Changing a nanobody against a RelE/ParE family toxin

An aspartate on one of the target's helices sat at the centre of this site, with hydrophobic side chains beside it and a glutamate-rich strand nearby. The target was a type II toxin-antitoxin system RelE/ParE family toxin from Burkholderiaceae, possibly just one domain of it. All structures and binding outcomes here were computed, not measured.

Target sequence: MERYFMSRTSAVGLLVDTRQTVAKDLHDKPAHDASRQQQMLQDLDRLLLDVRIGRTREFEIETPNRIHVIVSD

Starting nanobody (VHH): EVQLQASGGGLVQAGGSLRLSCAASRSLSSFRRLGWYRQAPGKQRELVASITNSGIKTYPDSVKGRFAISRDNAENTVYLQMNSLKPEDTAVYYCNTALSDDIRFWGQGTQVTVSS

In silico complex, binder last:
């Protein structure tokens, strides 16, 4: 697994882009298929807040690709 | 009503590794979030790893790059792989599960002691 060292601004941008991708996928799904994406959106929103306020500086996400991020600024 | 049993602690030299396990009495997939916390004497309980049902993992600065959380839903077990251990990691380690932000269950702790 590859580790990515990036600034907080870059990490927020990555998470915003990831959230947008998941949100688009949710919009295109029938309701019975949507629960996984809804949970992912909720978890991404919490992670975004925590990264923005500096509470979280190391995280791993699996969507769209599995990446491990360390905020280094 | 949910039983959690943490195990795998012990005495280890600095630079060493340990793998902690937390067995749950019911399916892990029913929980929104699973976590490992630690508490050293005289300190507040500190989150050291978290994993959500969607697979997002987070870690605080204090364990930067040294710890890894995982789960095995078939065995109802959460793991914490701890590498490059330091004396500062000495604490009682606890596992925790959450159905929501307001509903949490705690396991019994396991002692980890890292000698210099």
């Amino acid at each position: 697994m590859e580790r990515y060292f990036m600034s907080r601004t870059s990490a927020v941008g990555l998470l915003v882009d990831t959230r947008q991708t998941v949100a688009k996928d949710l919009h295109d799904k029938p309701a019975h298929d949507a629960s996984r994406q809804q949970q992912m959106l909720q978890d991404l929103d919490r992670l975004l807040l925590d990264v923005r306020i500096g509470r979280t500086r190391e995280f791993e996400i699996e969507t769209p690709n599995r990446i491990h991020v360390i905020v280094s600024d | 009503e949910v039983q959690l049993q943490a195990s795998g602690g012990g005495l280890v030299q600095a630079g060493g590794s340990l793998r902690l396990s937390c067995a749950a009495s019911r399916s892990l997939s029913s929980f929104r979030r699973l976590g490992w916390y630690r508490q050293a004497p005289g300190k507040q309980r500190e989150l050291v790893a978290s994993i959500t049902n969607s697979g997002i993992k987070t870690y605080p600065d204090s364990v930067k790059g040294r710890f890894a959380i995982s789960r095995d839903n078939a065995e109802n077990t959460v793991y914490l792989q701890m590498n490059s251990l330091k004396p500062e990691d000495t604490a009682v380690y606890y596992c925790n599960t959450a159905l929501s932000d307001d509903i949490r269950f705690w396991g019994q702790g396991t002692q980890v002691t890292v000698s210099s």

Numbering runs sequentially along each chain, without an antibody scheme. At the start, that aspartate, the target's Asp43, was met by the binder's Arg32 from CDR1 and by Thr52, Ser54 and Ile56 from CDR2. The binder's Lys57 and Tyr59 made backbone hydrogen bonds to the target's Glu60 and Glu58. Every change below was made to the incumbent, meaning the best binder design so far.

1. What G55K+I56Y did, basically, was reduce predicted binding by a large margin. In CDR2, Gly55 had only grazed the target's Glu60 and Glu62, while Ile56 had nestled against its Met40, Asp43, Leu44 and Leu47. The variant could not be placed reliably. Tyrosine may have been too bulky for that patch, but its effect could not be separated from the lysine's.

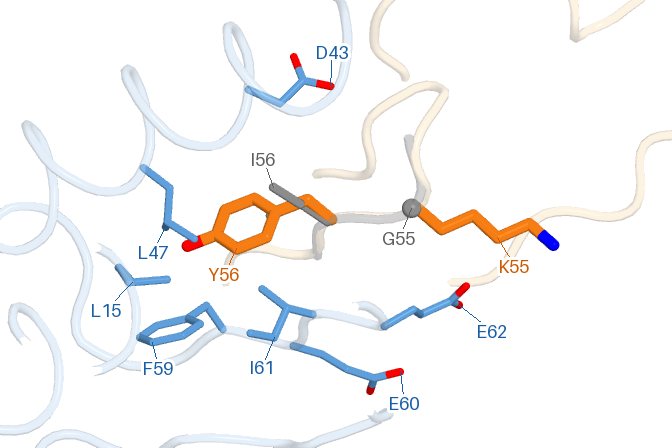
G55K+I56Y overlaid on the earlier pose near the target's Asp43, Leu47, Glu60 and Glu62, with old side chains gray, new ones orange and target residues blue. In every panel, a dashed line is a polar contact in that particular model; the discussion ignores those that don't recur across predictions.

2. Once I56S was introduced, the nanobody became a much weaker binder in the prediction. No dependable pose remained. Serine is small and polar, so it probably could not replace the hydrophobic surface that isoleucine had offered to the target's Met40, Leu44 and Leu47.

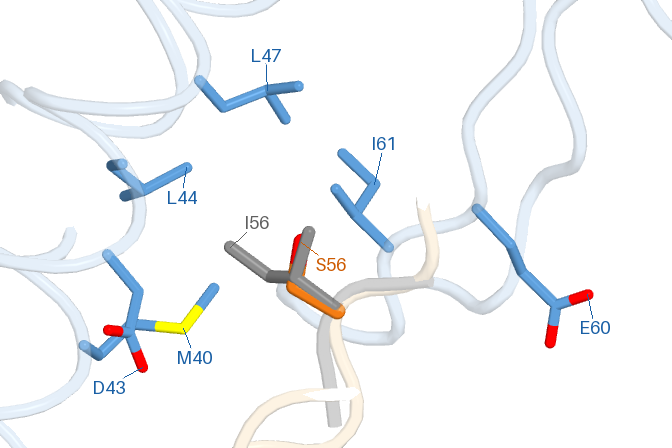
I56S overlaid on the earlier pose, with the target's Met40, Asp43, Leu44 and Leu47.

3. G55D improved predicted affinity for the target. Where glycine had hardly made contact, Asp55 formed a hydrogen bond involving backbone with the target's Arg66, although the binder's Ile56 lost touch with the target's Leu47. The new bond, or a negative charge near an arginine, may have steadied CDR2. This design became the incumbent.

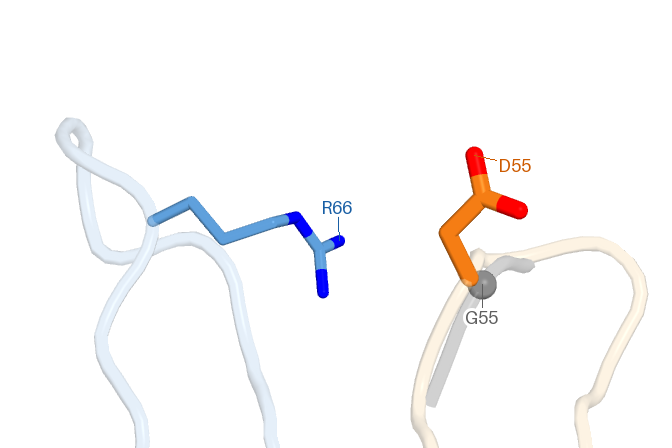
G55D beside the target's Arg66.

4. Predicted binding after D102L was far worse than that of the incumbent. Asp102, in CDR3, had made no lasting contact with the target, yet the variant had no trustworthy pose. The contacts did not explain this result.

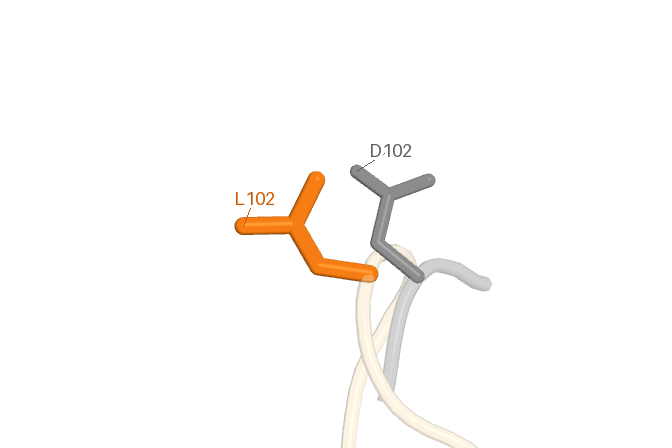
D102L overlaid on the earlier pose, with no target residue close enough to draw.

5. The modelled interaction between the target and the I56L variant suffered. In the incumbent, Ile56 lay against the target's Met40, Asp43, Leu44 and Ile61. Leucine kept Asp43 and reached Leu47, but let go of the others. It has the same size as isoleucine and branches one carbon further out, which suggested that shape mattered here as well as hydrophobicity.

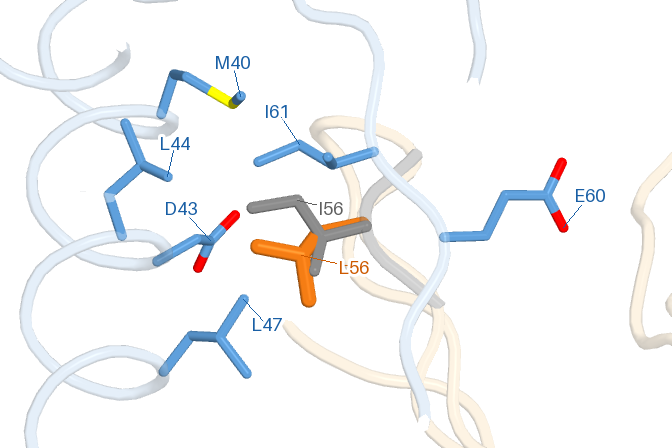
I56L among the target's Met40, Asp43, Leu44, Leu47 and Ile61.

6. What I56K+T58L+Y59L did was cut predicted binding sharply. These CDR2 changes put a charge into the hydrophobic patch, replaced the threonine resting on the target's Thr56, and removed the ring lying against its Glu58 and His68. No reliable complex emerged. Burying lysine was a plausible cost, though any of the changes could have contributed.

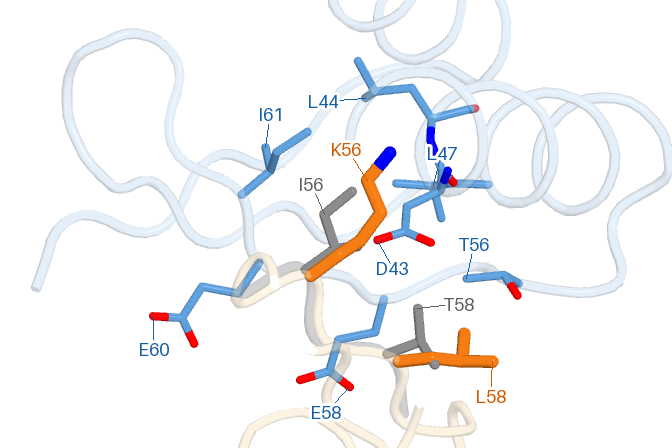
I56K and T58L overlaid on the earlier pose, near the target's Leu44, Leu47, Thr56 and Ile61.

7. With T52N introduced, the nanobody was expected to bind far more weakly. Thr52 in CDR2 had both hydrogen-bonded to the target's Asp43 and pressed against it, whereas the variant's placement was uncertain. Asparagine can also donate hydrogen bonds, but its amide reaches further and probably could not reproduce the hydroxyl's close fit.

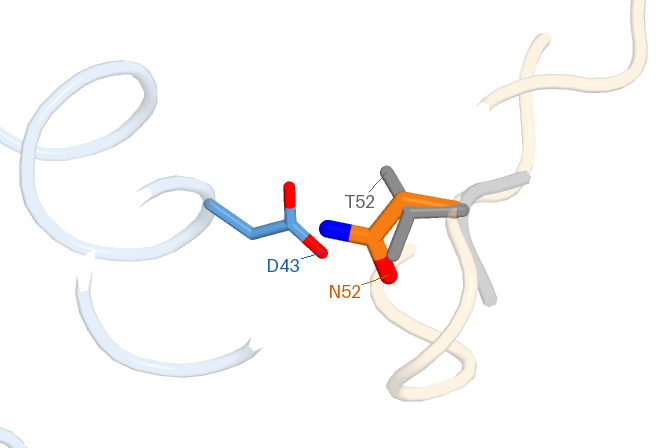
T52N overlaid on the earlier pose beside the target's Asp43.

8. R32T left predicted affinity about as it was. Arg32 in CDR1 had formed a hydrogen bond to the target's Gln42 and a salt bridge with its Asp43, and threonine made no steady contact at all. Exposed salt bridges often gain little over contact with water, which may be why this one proved dispensable. The incumbent was kept.

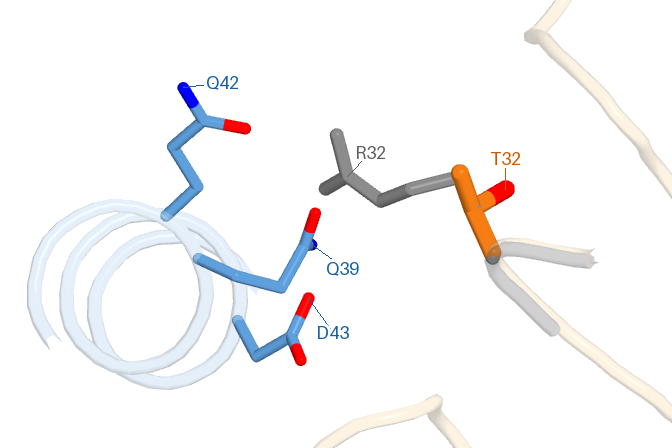
R32T with the target's Gln39, Gln42 and Asp43.

9. Computed binding after R33Y+K57M+D101E fell far below the incumbent's. The binder's Arg33 had touched the like-charged Arg46 of the target, and Asp101 in CDR3 had formed a salt bridge with that same arginine. Lys57 in CDR2 had held the target's Glu60 through both backbone and charge. The variant found no convincing pose. Methionine cannot form a salt bridge, but this design did not isolate that loss.

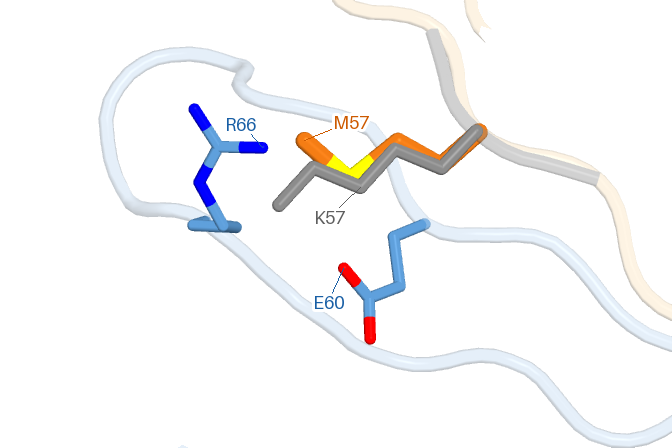
K57M with the target's Glu60 and Arg66.

10. The predicted interaction between the target and the R33K variant was essentially unaffected. Lysine at this CDR1 position made no steady contact, so both the touch and the close repulsion with the target's Arg46 disappeared, perhaps cancelling out. The framework's Lys64 picked up the target's Ile70, but the incumbent stayed.

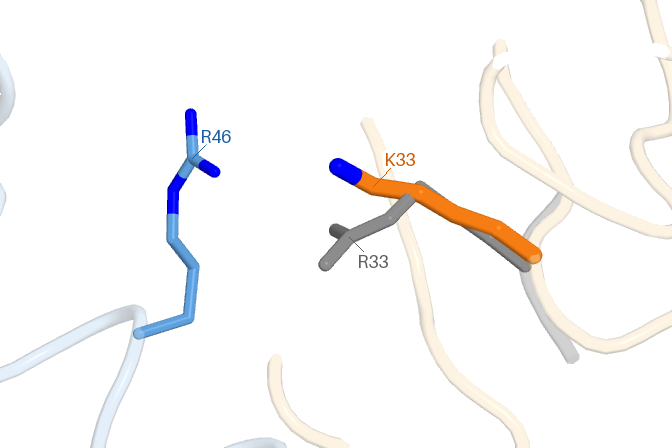
R33K near the target's Arg46.

11. What I56V did, basically, was lower predicted binding a great deal. Valine still touched the target's Met40, Asp43 and Ile61, but no longer reached Leu44. It keeps isoleucine's branching and is one carbon shorter. Taken with the leucine and serine results, this suggested that the patch needed both the reach and the shape of isoleucine.

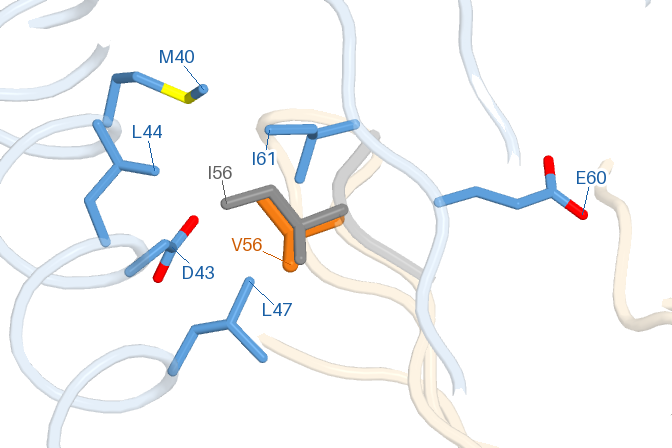
I56V among the target's Met40, Asp43, Leu44 and Ile61.

12. Once R32I+S54L was introduced, the modelled binder became much weaker. Ser54 in CDR2 had leaned on the target's Met40 and hydrogen-bonded to its Asp43, and the variant could not be positioned with any certainty. Since the binder's Arg32 had already proved replaceable by threonine, the lost hydroxyl and added bulk at position 54 were the likelier cause, though S54L was not tried alone.

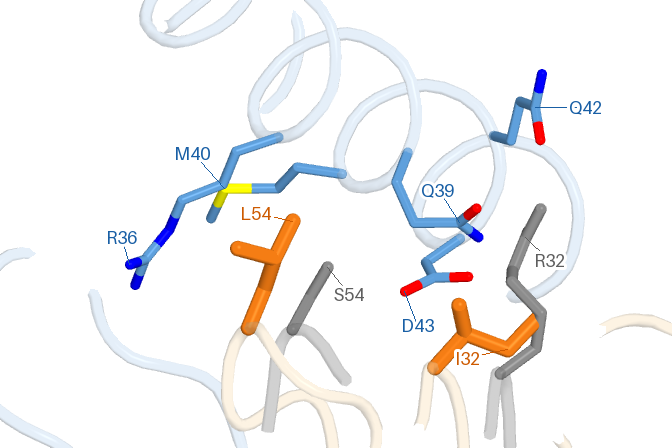
R32I+S54L overlaid on the earlier pose, with the target's Gln39, Met40, Gln42 and Asp43.

13. Y59F+R104E raised predicted affinity. Phe59 kept tyrosine's backbone hydrogen bond to the target's Glu58 and its contacts with Glu58 and His68, so the hydroxyl appeared unnecessary. Position 104 in CDR3 had no steady contact before or after, while the binder's Lys64 gained contact with the target's Ile70. Glutamate may have been more comfortable than arginine in the vicinity of the target's Arg46, but neither change could be credited alone. Both went into the new incumbent.

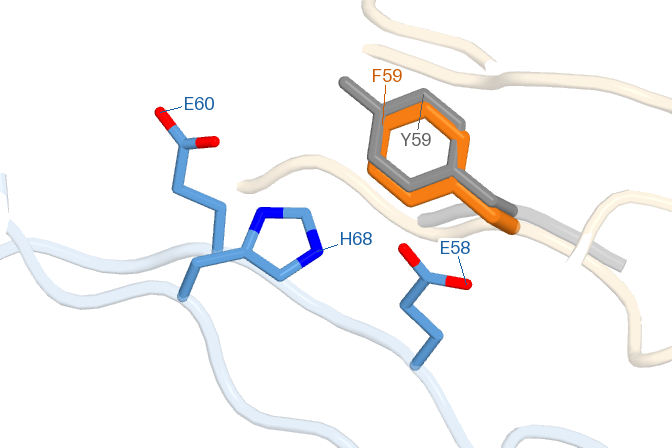
Y59F with the target's Glu58, Glu60 and His68.

14. Predicted binding after T58N was worse than the incumbent's. Asparagine still touched the target's Thr56, but the neighbouring contacts rearranged. The binder's Phe59 left the target's His68 and gained a backbone hydrogen bond to its Arg57, while the binder's Lys64 and Arg33 touched the target's Arg57 and Arg46, respectively. Threonine's branched side chain suits extended backbone and may have held this stretch in better alignment.

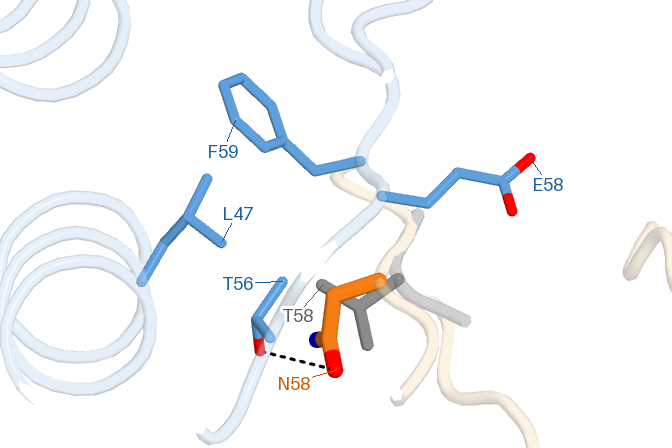
T58N near the target's Leu47, Thr56, Glu58 and Phe59.

15. The computed interaction between the target and the D102L variant, made this time from the newer incumbent, was about unchanged. Neither side chain made steady contact, and the binder's Lys64 lost the target's Ile70. The large drop in design 4 therefore reflected either the sequence background or uncertainty in the prediction. The change was not kept.

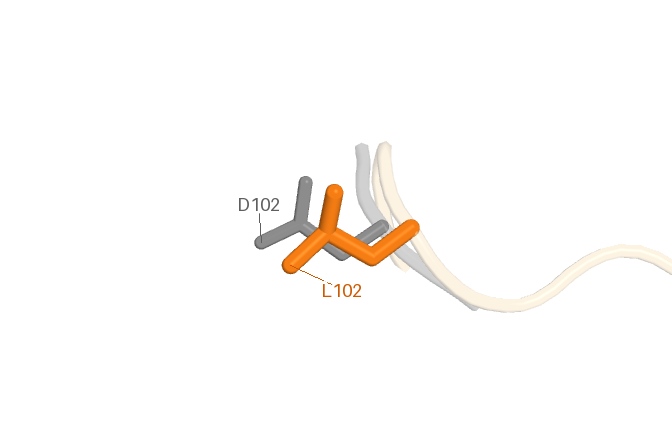
D102L, with no target residue near enough to be shown.

16. What S54Q+I56Y+T58N did was weaken predicted binding greatly. No credible pose was found. The changes removed a hydroxyl bonded to the target's Asp43, put a large ring where isoleucine had fitted, and repeated a change already unfavourable by itself. Crowding against the helix was plausible, but the blame could not be divided.

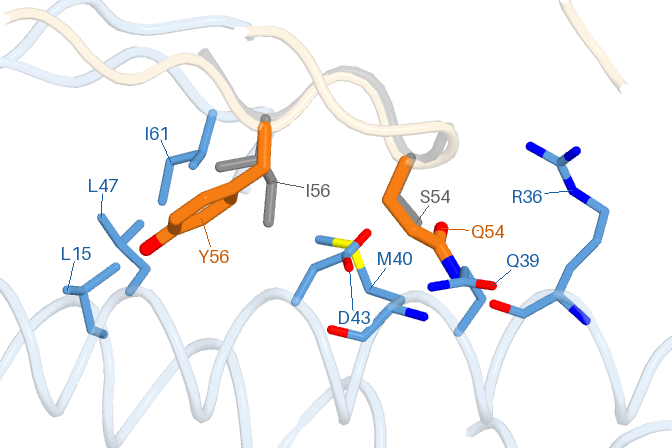
S54Q and I56Y overlaid on the earlier pose, near the target's Gln39, Met40, Asp43 and Ile61.

17. Once N53S+S54T+S100N was introduced, the nanobody became a tighter binder in the prediction. Asn53 had only brushed the target's Asp43, whereas Ser53 hydrogen-bonded to its Gln39 and, through backbone, to Arg36. Thr54 kept the bond to Asp43 and the contact with Met40, and also touched Gln39. Position 100 in CDR3 stayed out of steady contact.
The binder's Asp55 traded its bond to the target's Arg66 for a salt bridge with Arg36, and the binder's Arg32 touched Gln39 and regained its bridge to Asp43. Small hydroxyl side chains probably let CDR2 sit snugly on the helix, though no change was isolated. All three were carried forward.

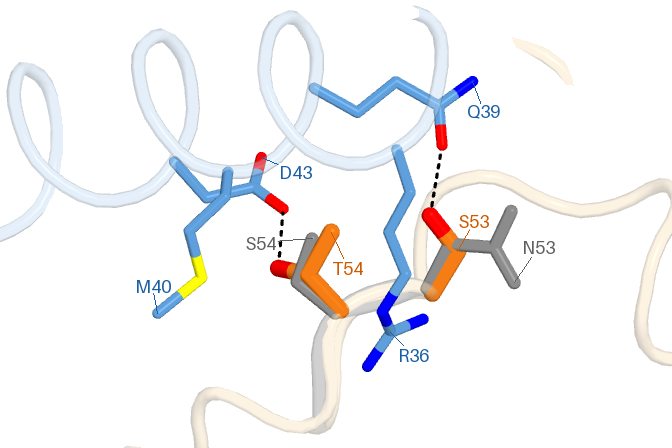
N53S and S54T with the target's Arg36, Gln39, Met40 and Asp43.

18. T58I+F59A greatly weakened predicted affinity. Ile58 still touched the target's Thr56, and Ala59 kept the backbone hydrogen bond to its Glu58, but the ring's contacts with Glu58 and His68 were gone. The pose shifted, the binder's Lys64 lost the target's Ile70, and Asp55 moved away from the target's Glu62. The backbone bond seemed insufficient without the ring, although T58I may have shared the cost.

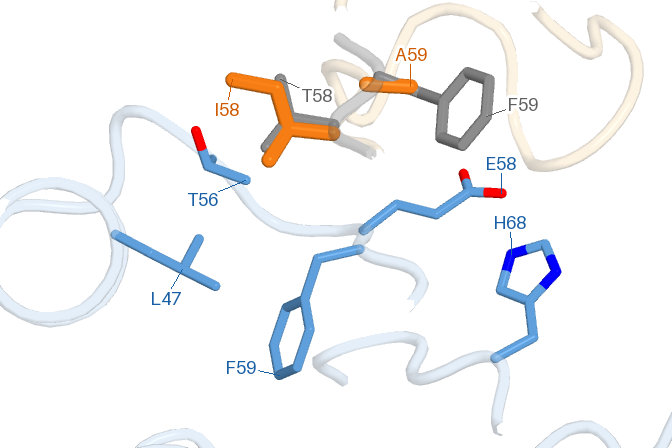
T58I+F59A with the target's Leu47, Thr56, Glu58 and His68.

The best design overall was design 17, which carried N53S+S54T+G55D+Y59F+S100N+R104E. Its predicted binding was far better than that of the starting nanobody, and its interface was modelled with confidence.

Final sequence: EVQLQASGGGLVQAGGSLRLSCAASRSLSSFRRLGWYRQAPGKQRELVASITSTDIKTFPDSVKGRFAISRDNAENTVYLQMNSLKPEDTAVYYCNTALNDDIEFWGQGTQVTVSS

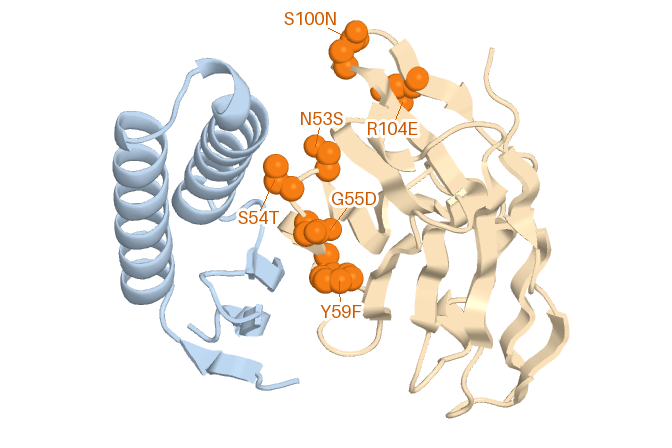
The whole final complex, with the target pale blue, the binder pale orange and side chains that differ from the start shown as orange spheres.

For this target, the predictions favoured a binder whose CDR2 gripped the helix and paired with the neighbouring strand. On the helix, that meant small hydroxyl side chains: Thr52 and a serine or threonine at 54 for the target's Asp43, with Ser53 facing its Gln39. Binder position 55 did well as an aspartate within reach of a target arginine. Position 56 needed isoleucine against the target's Met40, Leu44 and Ile61, and even leucine and valine fell short.

Along the strand, the favoured designs kept Lys57 opposite the target's Glu60, threonine at 58, and an aromatic ring at 59 against the target's Glu58 and His68. Binder positions 32 and 33 tolerated the single changes tried, and the CDR3 changes that were kept made no steady contact. The predictions argued against replacing Ile56 or Thr52, against asparagine at 58 and, less directly, against bulk at 54 or losing the ring at 59.